The target is an MPN domain-containing protein from a Clostridiales bacterium.

Target sequence: MKMIINYRNKRNIDLLKMMINEENNVGVEEEILNRFGDNIAEILLHSTELELTAIKGIGPKKASQIIAFREIIRRLYEVPALENNKITSPTDVFNLVKGNLMHEEIEHFQILILDTKNKVKNIENISTGSLNSSIVHPREVFNTAIRRRAANIIAVHNHPSGDTKPSREDISITERLVKAGELVGIKLLDHIIVGNCSYLSFKEEGII

Starting nanobody, numbered sequentially along the chain: EVQLVESGGGLVQAGGSLRLSCVASGIGFNTYINAWYRQPPGNERDWVATILGGDGLEADSVKGRFTVSRDNAKNTLYLQMNSLEPEDTATYYCWDRIQKIWGQGTLVTVSS

Predicted complex (target, then binder):
């Protein structure tokens, strides 16, 4: 007689153990809980192969299984939810970029290159770096925007902390980009900060 | 239907001060008036100041001269404008982040 399994009632650690064929391994559970707690996101998203294989009961094969699953998750978040790549709201921007930005441990500043109908033509990475080195210069942004023949642009960056509150530097550079865009004829329509399963829109918050 | 109403605009000499206020008309609407914008004659609307998370944020062009504040009990947004310059001449609008609507605007004219 086959048992019906209710996966929704399983603990996160139970599901992880099932995925790597260690369902009955109390030692693996204890090692994972001691190292990460019940935070499966830390295991799936941030662990290196070396960190995973340091766990007693997880060899190179099982670590590879975990990393492969992480790549599948990353690709699912990259699948566009947008029909025709058209942007009509800040939520559309968040859904488009969250797969690449939401779990990054380094700040990335990107621009969406839009056509005259607000369809995304391209996403360009402008800067990568720590919080203090995330200041973005208008010459770099608009050099890229002009070369890509943008009608308009949207700025996006992530906060690795997960907190979407803009820094004073974020606000200052956004003001500069708005003014430069007005002069160049390529408007900055919005600036989106990506955090932990959340976003902040400068336009929605009444900052630009 | 809810409307935002600015007041306190007018003619002032350079170096003078004005205080703008903004309230929502209508009852039973969930509103949070949190930002000031301005539109100089013949130009696009520019951001001026915002309340975010209880903090006042001012654009670099007005920092040190303008102060945004909010009376939560009265649901009223204020803009204290000091050391006014002719370049501050504009129609000033308030913004409600919940209803996502603009006010009707109040004209500020700064004479030299």
């Amino acid at each position: 007689m086959k048992m019906i399994i209710n996966y929704r009632n399983k603990r996160n650690i139970d599901l992880l153990k099932m995925m790597i064929n260690e369902e009955n391994n109390v030692g693996v559970e204890e090692e994972i809980l001691n190292r990460f707690g019940d935070n499966i996101a830390e295991i799936l998203l941030h662990s290196t192969e070396l960190e995973l294989t340091a766990i007693k009961g997880i060899g190179p094969k099982k670590a590879s299984q975990i990393i492969a699953f992480r790549e599948i998750i990353r690709r699912l978040y990259e699948v566009p939810a947008l029909e025709n790549n058209k942007i009509t709201s800040p939520t559309d921007v968040f859904n488009l970029v969250k797969g690449n930005l939401m779990h990054e441990e380094i700040e990335h500043f990107q621009i969406l290159i839009l056509d005259t109908k607000n369809k995304v033509k391209n996403i360009e990475n402008i800067s990568t770096g720590s919080l203090n080195s995330s200041i973005v210069h208008p010459r770099e942004v608009f050099n890229t925007a002009i070369r890509r023949r943008a009608a308009n642009i949207i700025a996006v960056h992530n906060h690795p902390s997960g907190d979407t509150k803009p820094s004073r530097e974020d606000i200052s550079i956004t003001e500069r980009l708005v003014k430069a865009g007005e002069l160049v004829g390529i408007k900055l329509l919005d600036h989106i900060i990506v955090g932990n399963c959340s976003y902040l829109s400068f336009k929605e918050e009444g900052i630009i | 239907e809810v409307q935002l109403v600015e007041s306190g605009g007018g003619l002032v000499q350079a170096g003078g001060s004005l205080r703008l206020s903004c309230v929502a008309s209508g009852i039973g609407f969930n509103t949070y008036i949190n930002a000031w914008y301005r539109q100089p004659p013949g130009n696009e609307r520019d951001w001026v100041a915002t309340i975010l998370g209880g903090d006042g944020l001012e654009a670099d062009s007005v920092k040190g001269r303008f102060t945004v504040s909010r009376d939560n009990a009265k649901n009223t947004l204020y803009l204290q404008m000091n050391s006014l310059e002719p370049e501050d001449t504009a129609t000033y609008y308030c913004w409600d982040r919940i209803q996502k609507i603009w006010g009707q605007g109040t004209l500020v004219t700064v004479s030299s």

All structures and binding effects here are computed predictions, with no experimental measurements behind them.

## Mutant 1: N34K, A59S, W95S

The binder's N34, in CDR1, hydrogen-bonds to the backbone of target E205. A59 in CDR2 grazes target E175, and W95 in CDR3 brushes target E204 and G206. With all three replaced, the modelled interaction gets weaker, and the starting sequence remains the working design. No reliable pose emerges; lysine may be too long to reproduce asparagine's hydrogen bond, but any of the edits could be responsible.

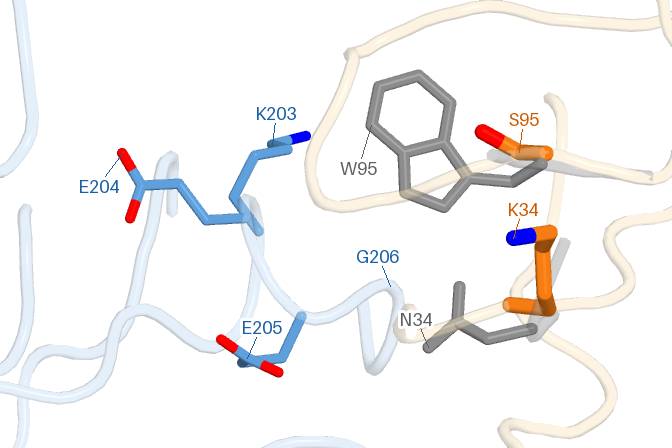
N34K and W95S overlaid on the earlier pose near target K203 to G206, with old side chains gray, new ones orange and target residues blue. Each close-up shows one of several predicted models, with close polar atoms joined by dashes; the discussion ignores those that don't recur across predictions.

## Mutant 2: G28T

G28, in CDR1, has no lasting contact with the target. Threonine here gives a poorer predicted binder that cannot be placed with confidence. Contacts do not explain this, though the loop may need glycine's backbone freedom.

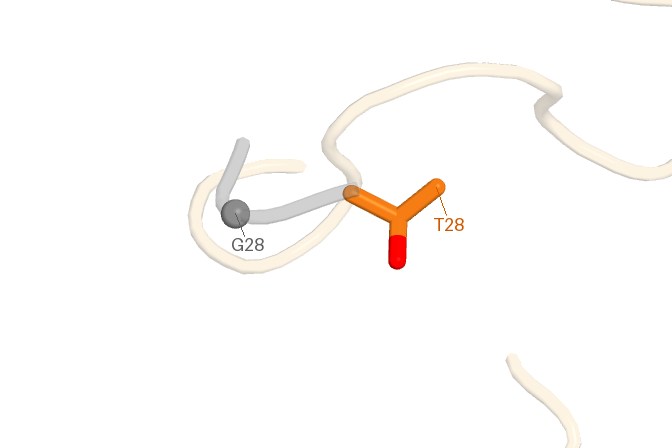
G28T overlaid on the earlier pose, with no target residue close enough to show.

## Mutant 3: N30D

N30 is another CDR1 residue that stays clear of the target. Aspartate keeps its shape and adds a negative charge. The modelled interaction gets weaker and the pose becomes uncertain, with no lost contact at this position to account for it.

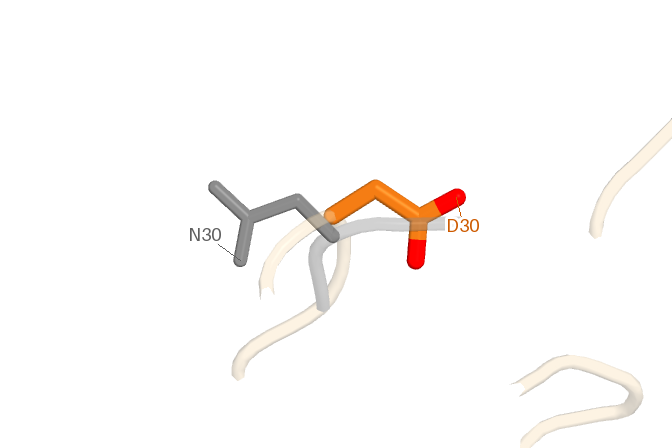
N30D on the earlier pose, with no target residue in range.

## Mutant 4: N34I, A35K, L52V

Beside the binder's hydrogen-bonding N34, A35 rests against target G206, while L52 in CDR2 lies against target P166 and E205. This mutant is a poorer predicted binder, without a dependable pose. Isoleucine has no side-chain hydrogen bond to offer, lysine may crowd G206, and valine has less reach than leucine; their effects cannot be separated.

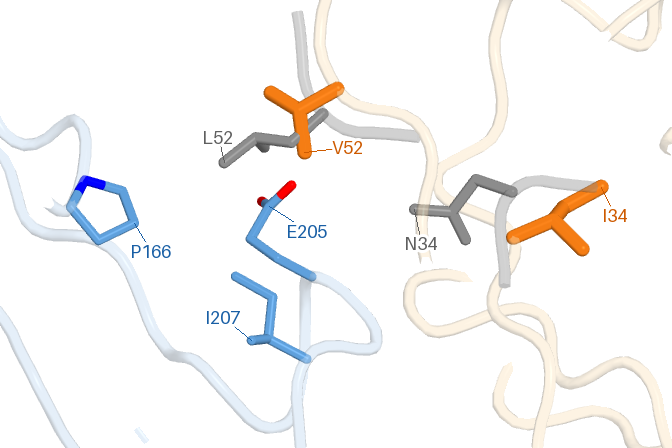
L52V and N34I on the earlier pose, beside target P166, E205 and I207.

## Mutant 5: N34R, W95H, K100N

These edits replace the binder's N34, bonded to the E205 backbone, the lightly touching W95, and CDR3's K100, which forms a salt bridge with target E204. The modelled interaction again gets weaker, leaving the pose unresolved. Arginine might seem suited to this acidic patch, but charge is probably no substitute for a short, well-placed hydrogen bond. Asparagine at 100 also gives up a positive charge.

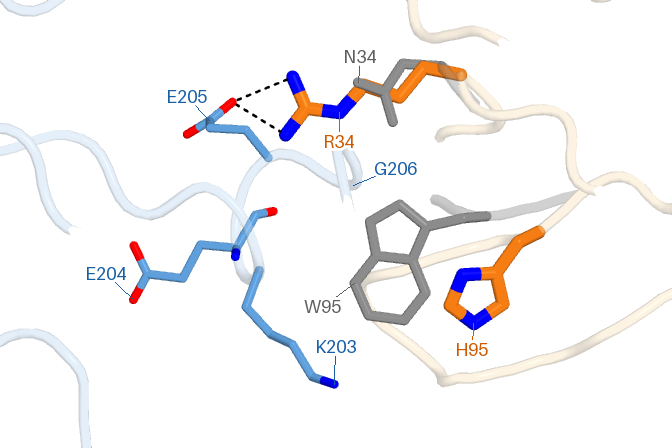
N34R and W95H near target K203, E204, E205 and G206.

## Mutant 6: T50A, L52I, A59V

All three sit in the binder's CDR2. T50 nestles against target G206 and hydrogen-bonds to its backbone, L52 meets P166 and E205, and A59 skims E175. The result is a poorer predicted binder with no trustworthy placement. Losing threonine's hydroxyl is a plausible cause, although the two new branched side chains may also fit badly.

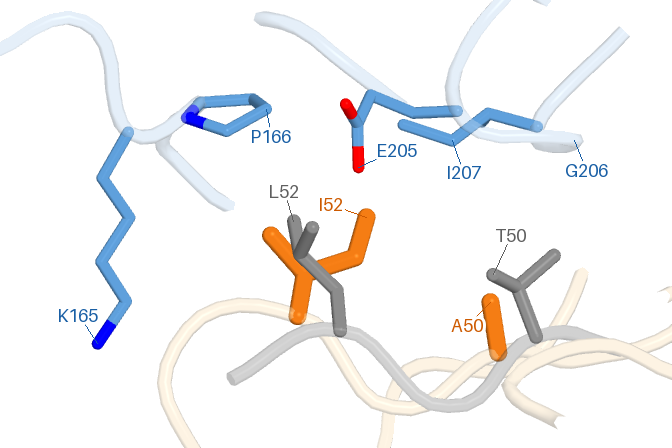
L52I and T50A with target K165, P166 and E205 to I207.

## Mutant 7: G53E, I98R, Q99T

The binder's G53 in CDR2, and I98 and Q99 in CDR3, make no persistent target contacts. The modelled interaction gets much stronger, and this mutant becomes the working design, carrying all three edits forward.

E53 just reaches target K165, while R98 and T99 stay off the target. Elsewhere, the binder's L52 picks up target L200 and W95 settles against G206. A glutamate near a lysine may help, as may better-seated loops, but these modest changes hardly explain so large a gain, and no single edit can take the credit.

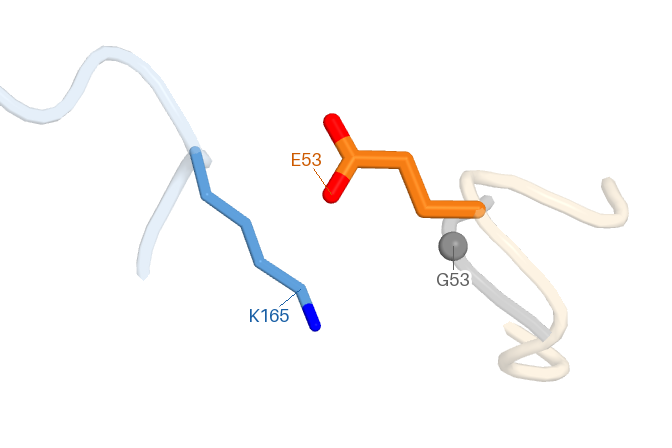
G53E beside target K165.

## Mutant 8: A59H

The binder's A59 lightly touches R168 and E175 on a target helix. Histidine makes this a far poorer predicted binder, with no convincing pose. Since the edit stands alone, it suggests that alanine's light contact reflects a space with little room for anything larger.

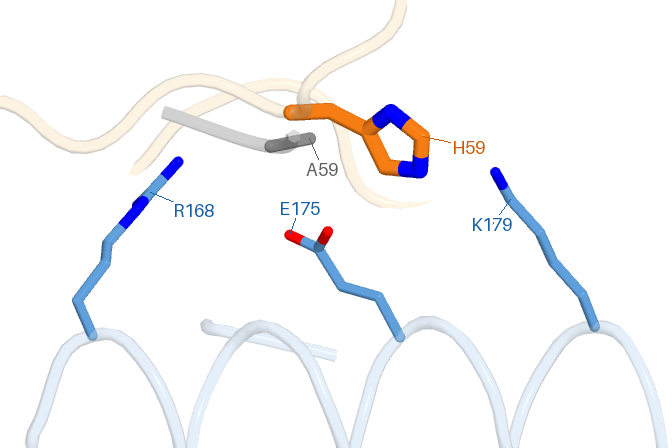
A59H near target R168, E175 and K179.

## Mutant 9: T50R, L52V, L57F

In the working design, T50 bonds to the target's G206 backbone and also touches I207. L52 contacts target P166, L200 and E205, and L57, also in CDR2, leans on target I171. The modelled interaction gets much weaker, and the binder finds no definite position. Arginine and phenylalanine may overfill this closely packed surface while valine leaves a gap.

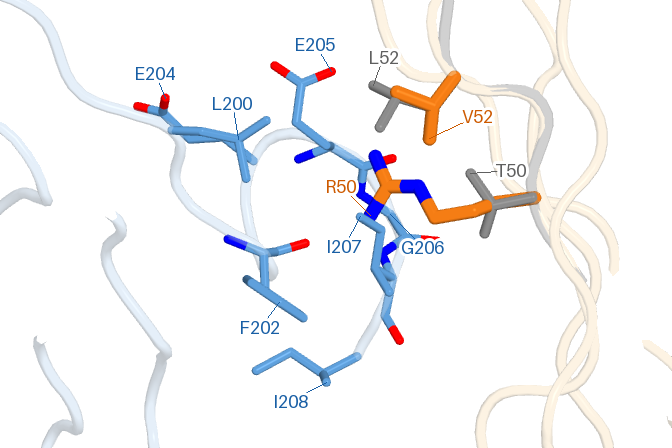
T50R and L52V on the earlier pose, with target L200, F202 and E204 to I208.

## Mutant 10: N34S, L52A, R97T

Each of these binder residues meets target E205: N34 through its backbone, L52 by packing, and R97 in CDR3 through a salt bridge. The mutant is a much poorer predicted binder, and its pose is unreliable. Shortening all three side chains probably removes several kinds of hold on the same residue at once.

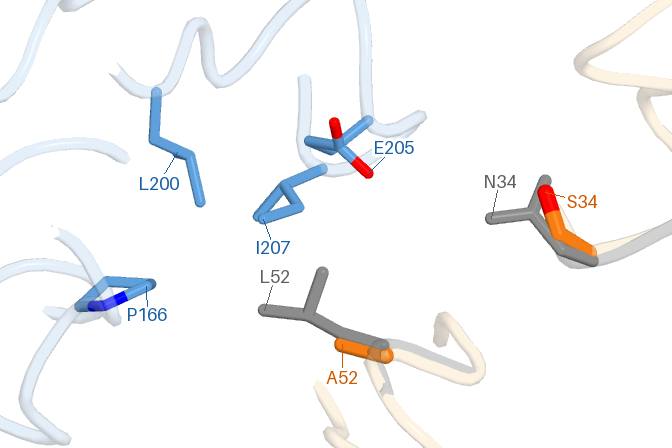
L52A and N34S on the earlier pose, near target P166, L200, E205 and I207.

## Mutant 11: L57I

The binder's L57 rests on target I171, and isoleucine keeps its size while moving the branch nearer the backbone. The modelled interaction gets stronger, so I57 joins the working design. It retains I171 and also reaches target I207. That shape apparently suits the hydrophobic patch where the helix meets the target's C-terminal loop.

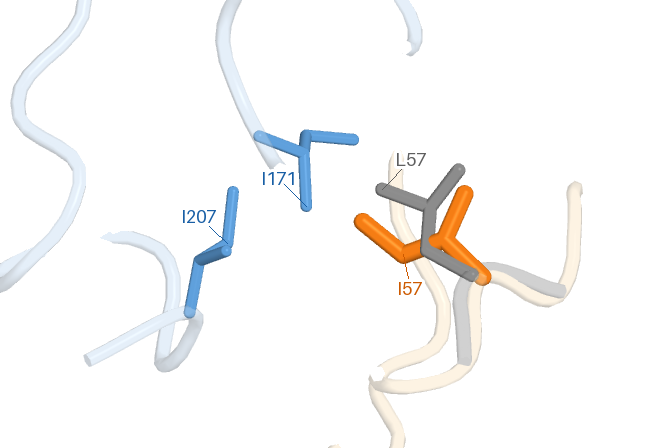
L57I with target I171 and I207.

## Mutant 12: L52I, A59K, K100P

The binder's L52 now contacts target P166 and E205, A59 grazes R168 and E175, and K100 only brushes E204. Replacing them yields a far poorer predicted binder that cannot be placed reliably. Lysine may be too bulky at 59, as histidine seemed to be, and would bring positive charge near R168. Proline could also distort CDR3, and the part played by I52 is unknown.

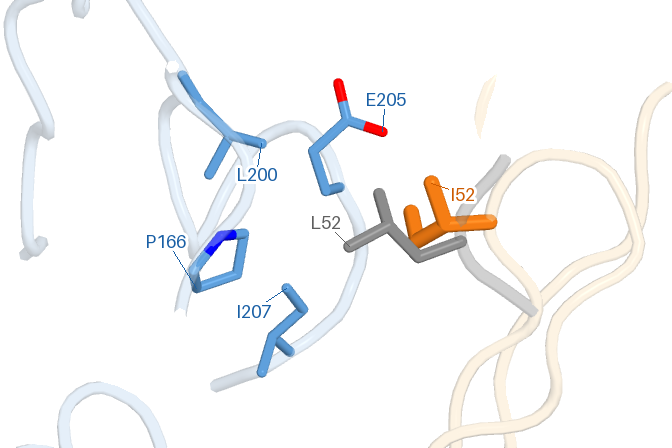
L52I on the earlier pose, with target P166, L200, E205 and I207.

## Mutant 13: T31S, E53D, I57L

The binder's T31, in CDR1, stays off the target, E53 just touches target K165, and I57 spans target I171 and I207. After these conservative edits the modelled interaction gets weaker, so the working design stands. S31 makes no steady contact, the shorter D53 no longer reaches K165, and L57 keeps only I171. Losing I207 fits the earlier comparison of leucine and isoleucine, though the other edits may contribute.

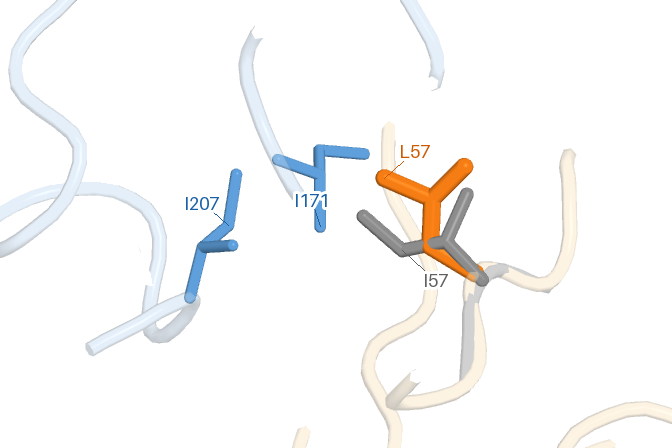
I57L with target I171 and I207.

## Mutant 14: N34L, L52Y, I57P

These edits replace the binder's N34, bonded to the E205 backbone, L52, against target P166 and E205, and I57, against target I171 and I207. This is a much poorer predicted binder, with no credible pose. Leucine cannot make asparagine's bond, tyrosine may be too large, and proline probably sacrifices packing while constraining the backbone.

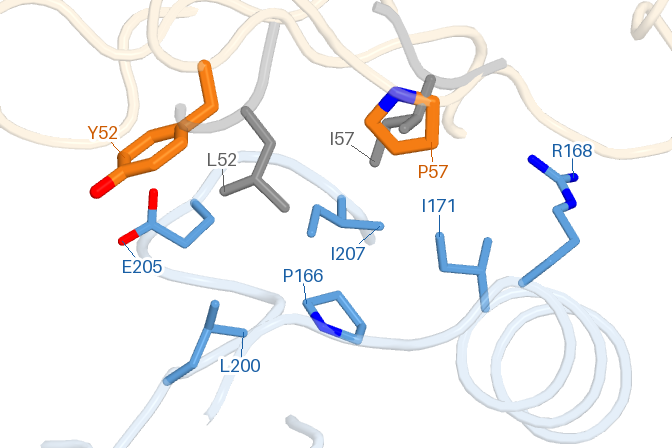
L52Y and I57P on the earlier pose, among target P166, R168, I171, L200, E205 and I207.

## Mutant 15: N34I

This edit changes only the binder's N34, the hydrogen-bond partner of the target's E205 backbone. The modelled interaction gets much weaker. The pose shifts, and I34 makes no lasting target contact. The binder's framework also loses Y37's hydrogen bond to the target's I208 backbone and D46's salt bridge with target K179. Asparagine therefore seems to help position the whole interface, consistent with every other substitution tried here.

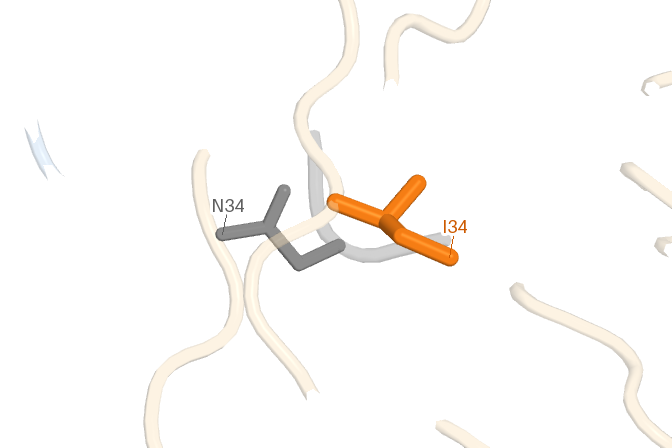
N34I with the old binder overlaid on the new pose, and no target residue close enough to show.

## What this target wants

The best design is mutant 11, carrying G53E, L57I, I98R and Q99T. It is a far better predicted binder than the start, with a confidently modelled interface.

Its sequence: EVQLVESGGGLVQAGGSLRLSCVASGIGFNTYINAWYRQPPGNERDWVATILEGDGIEADSVKGRFTVSRDNAKNTLYLQMNSLEPEDTATYYCWDRRTKIWGQGTLVTVSS

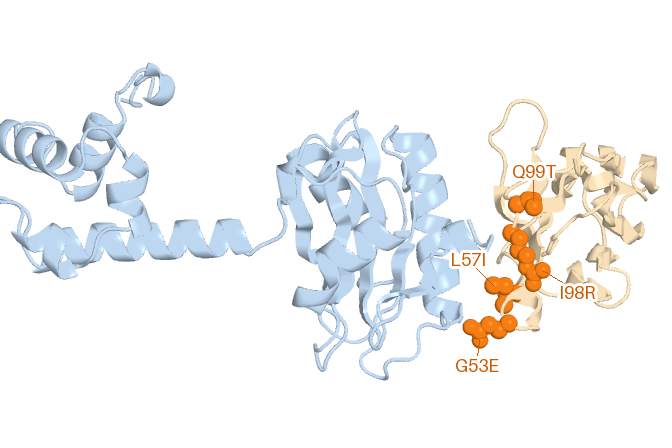
The whole final complex, with the target pale blue, the binder pale orange and side chains that differ from the start as orange spheres.

The predictions favor a binder that grips the exposed backbone of the target's C-terminus. The binder's N34 hydrogen-bonds to E205, Y37, W47 and T50 to G206, and Y37 also to I208. Hydrophobic packing surrounds these bonds: W47 and I57 cover target I171 and I207, L52 meets P166, and A35 and W95 flank G206. Binder D46, D55, D60 and R97 form salt bridges with target K179, K165, R168 and E205, respectively.

The clearest predicted preferences, from single edits, are asparagine over isoleucine at binder position 34, isoleucine over leucine at 57, and alanine over histidine at 59. E53, R98 and T99 are supported only as a set, and T50 and L52 look worth keeping, though neither was changed alone. The predictions argue against bulk at 59, giving up the backbone hydrogen bonds, and assuming that CDR1 residues such as G28 and N30 are free to change because they lie off the target.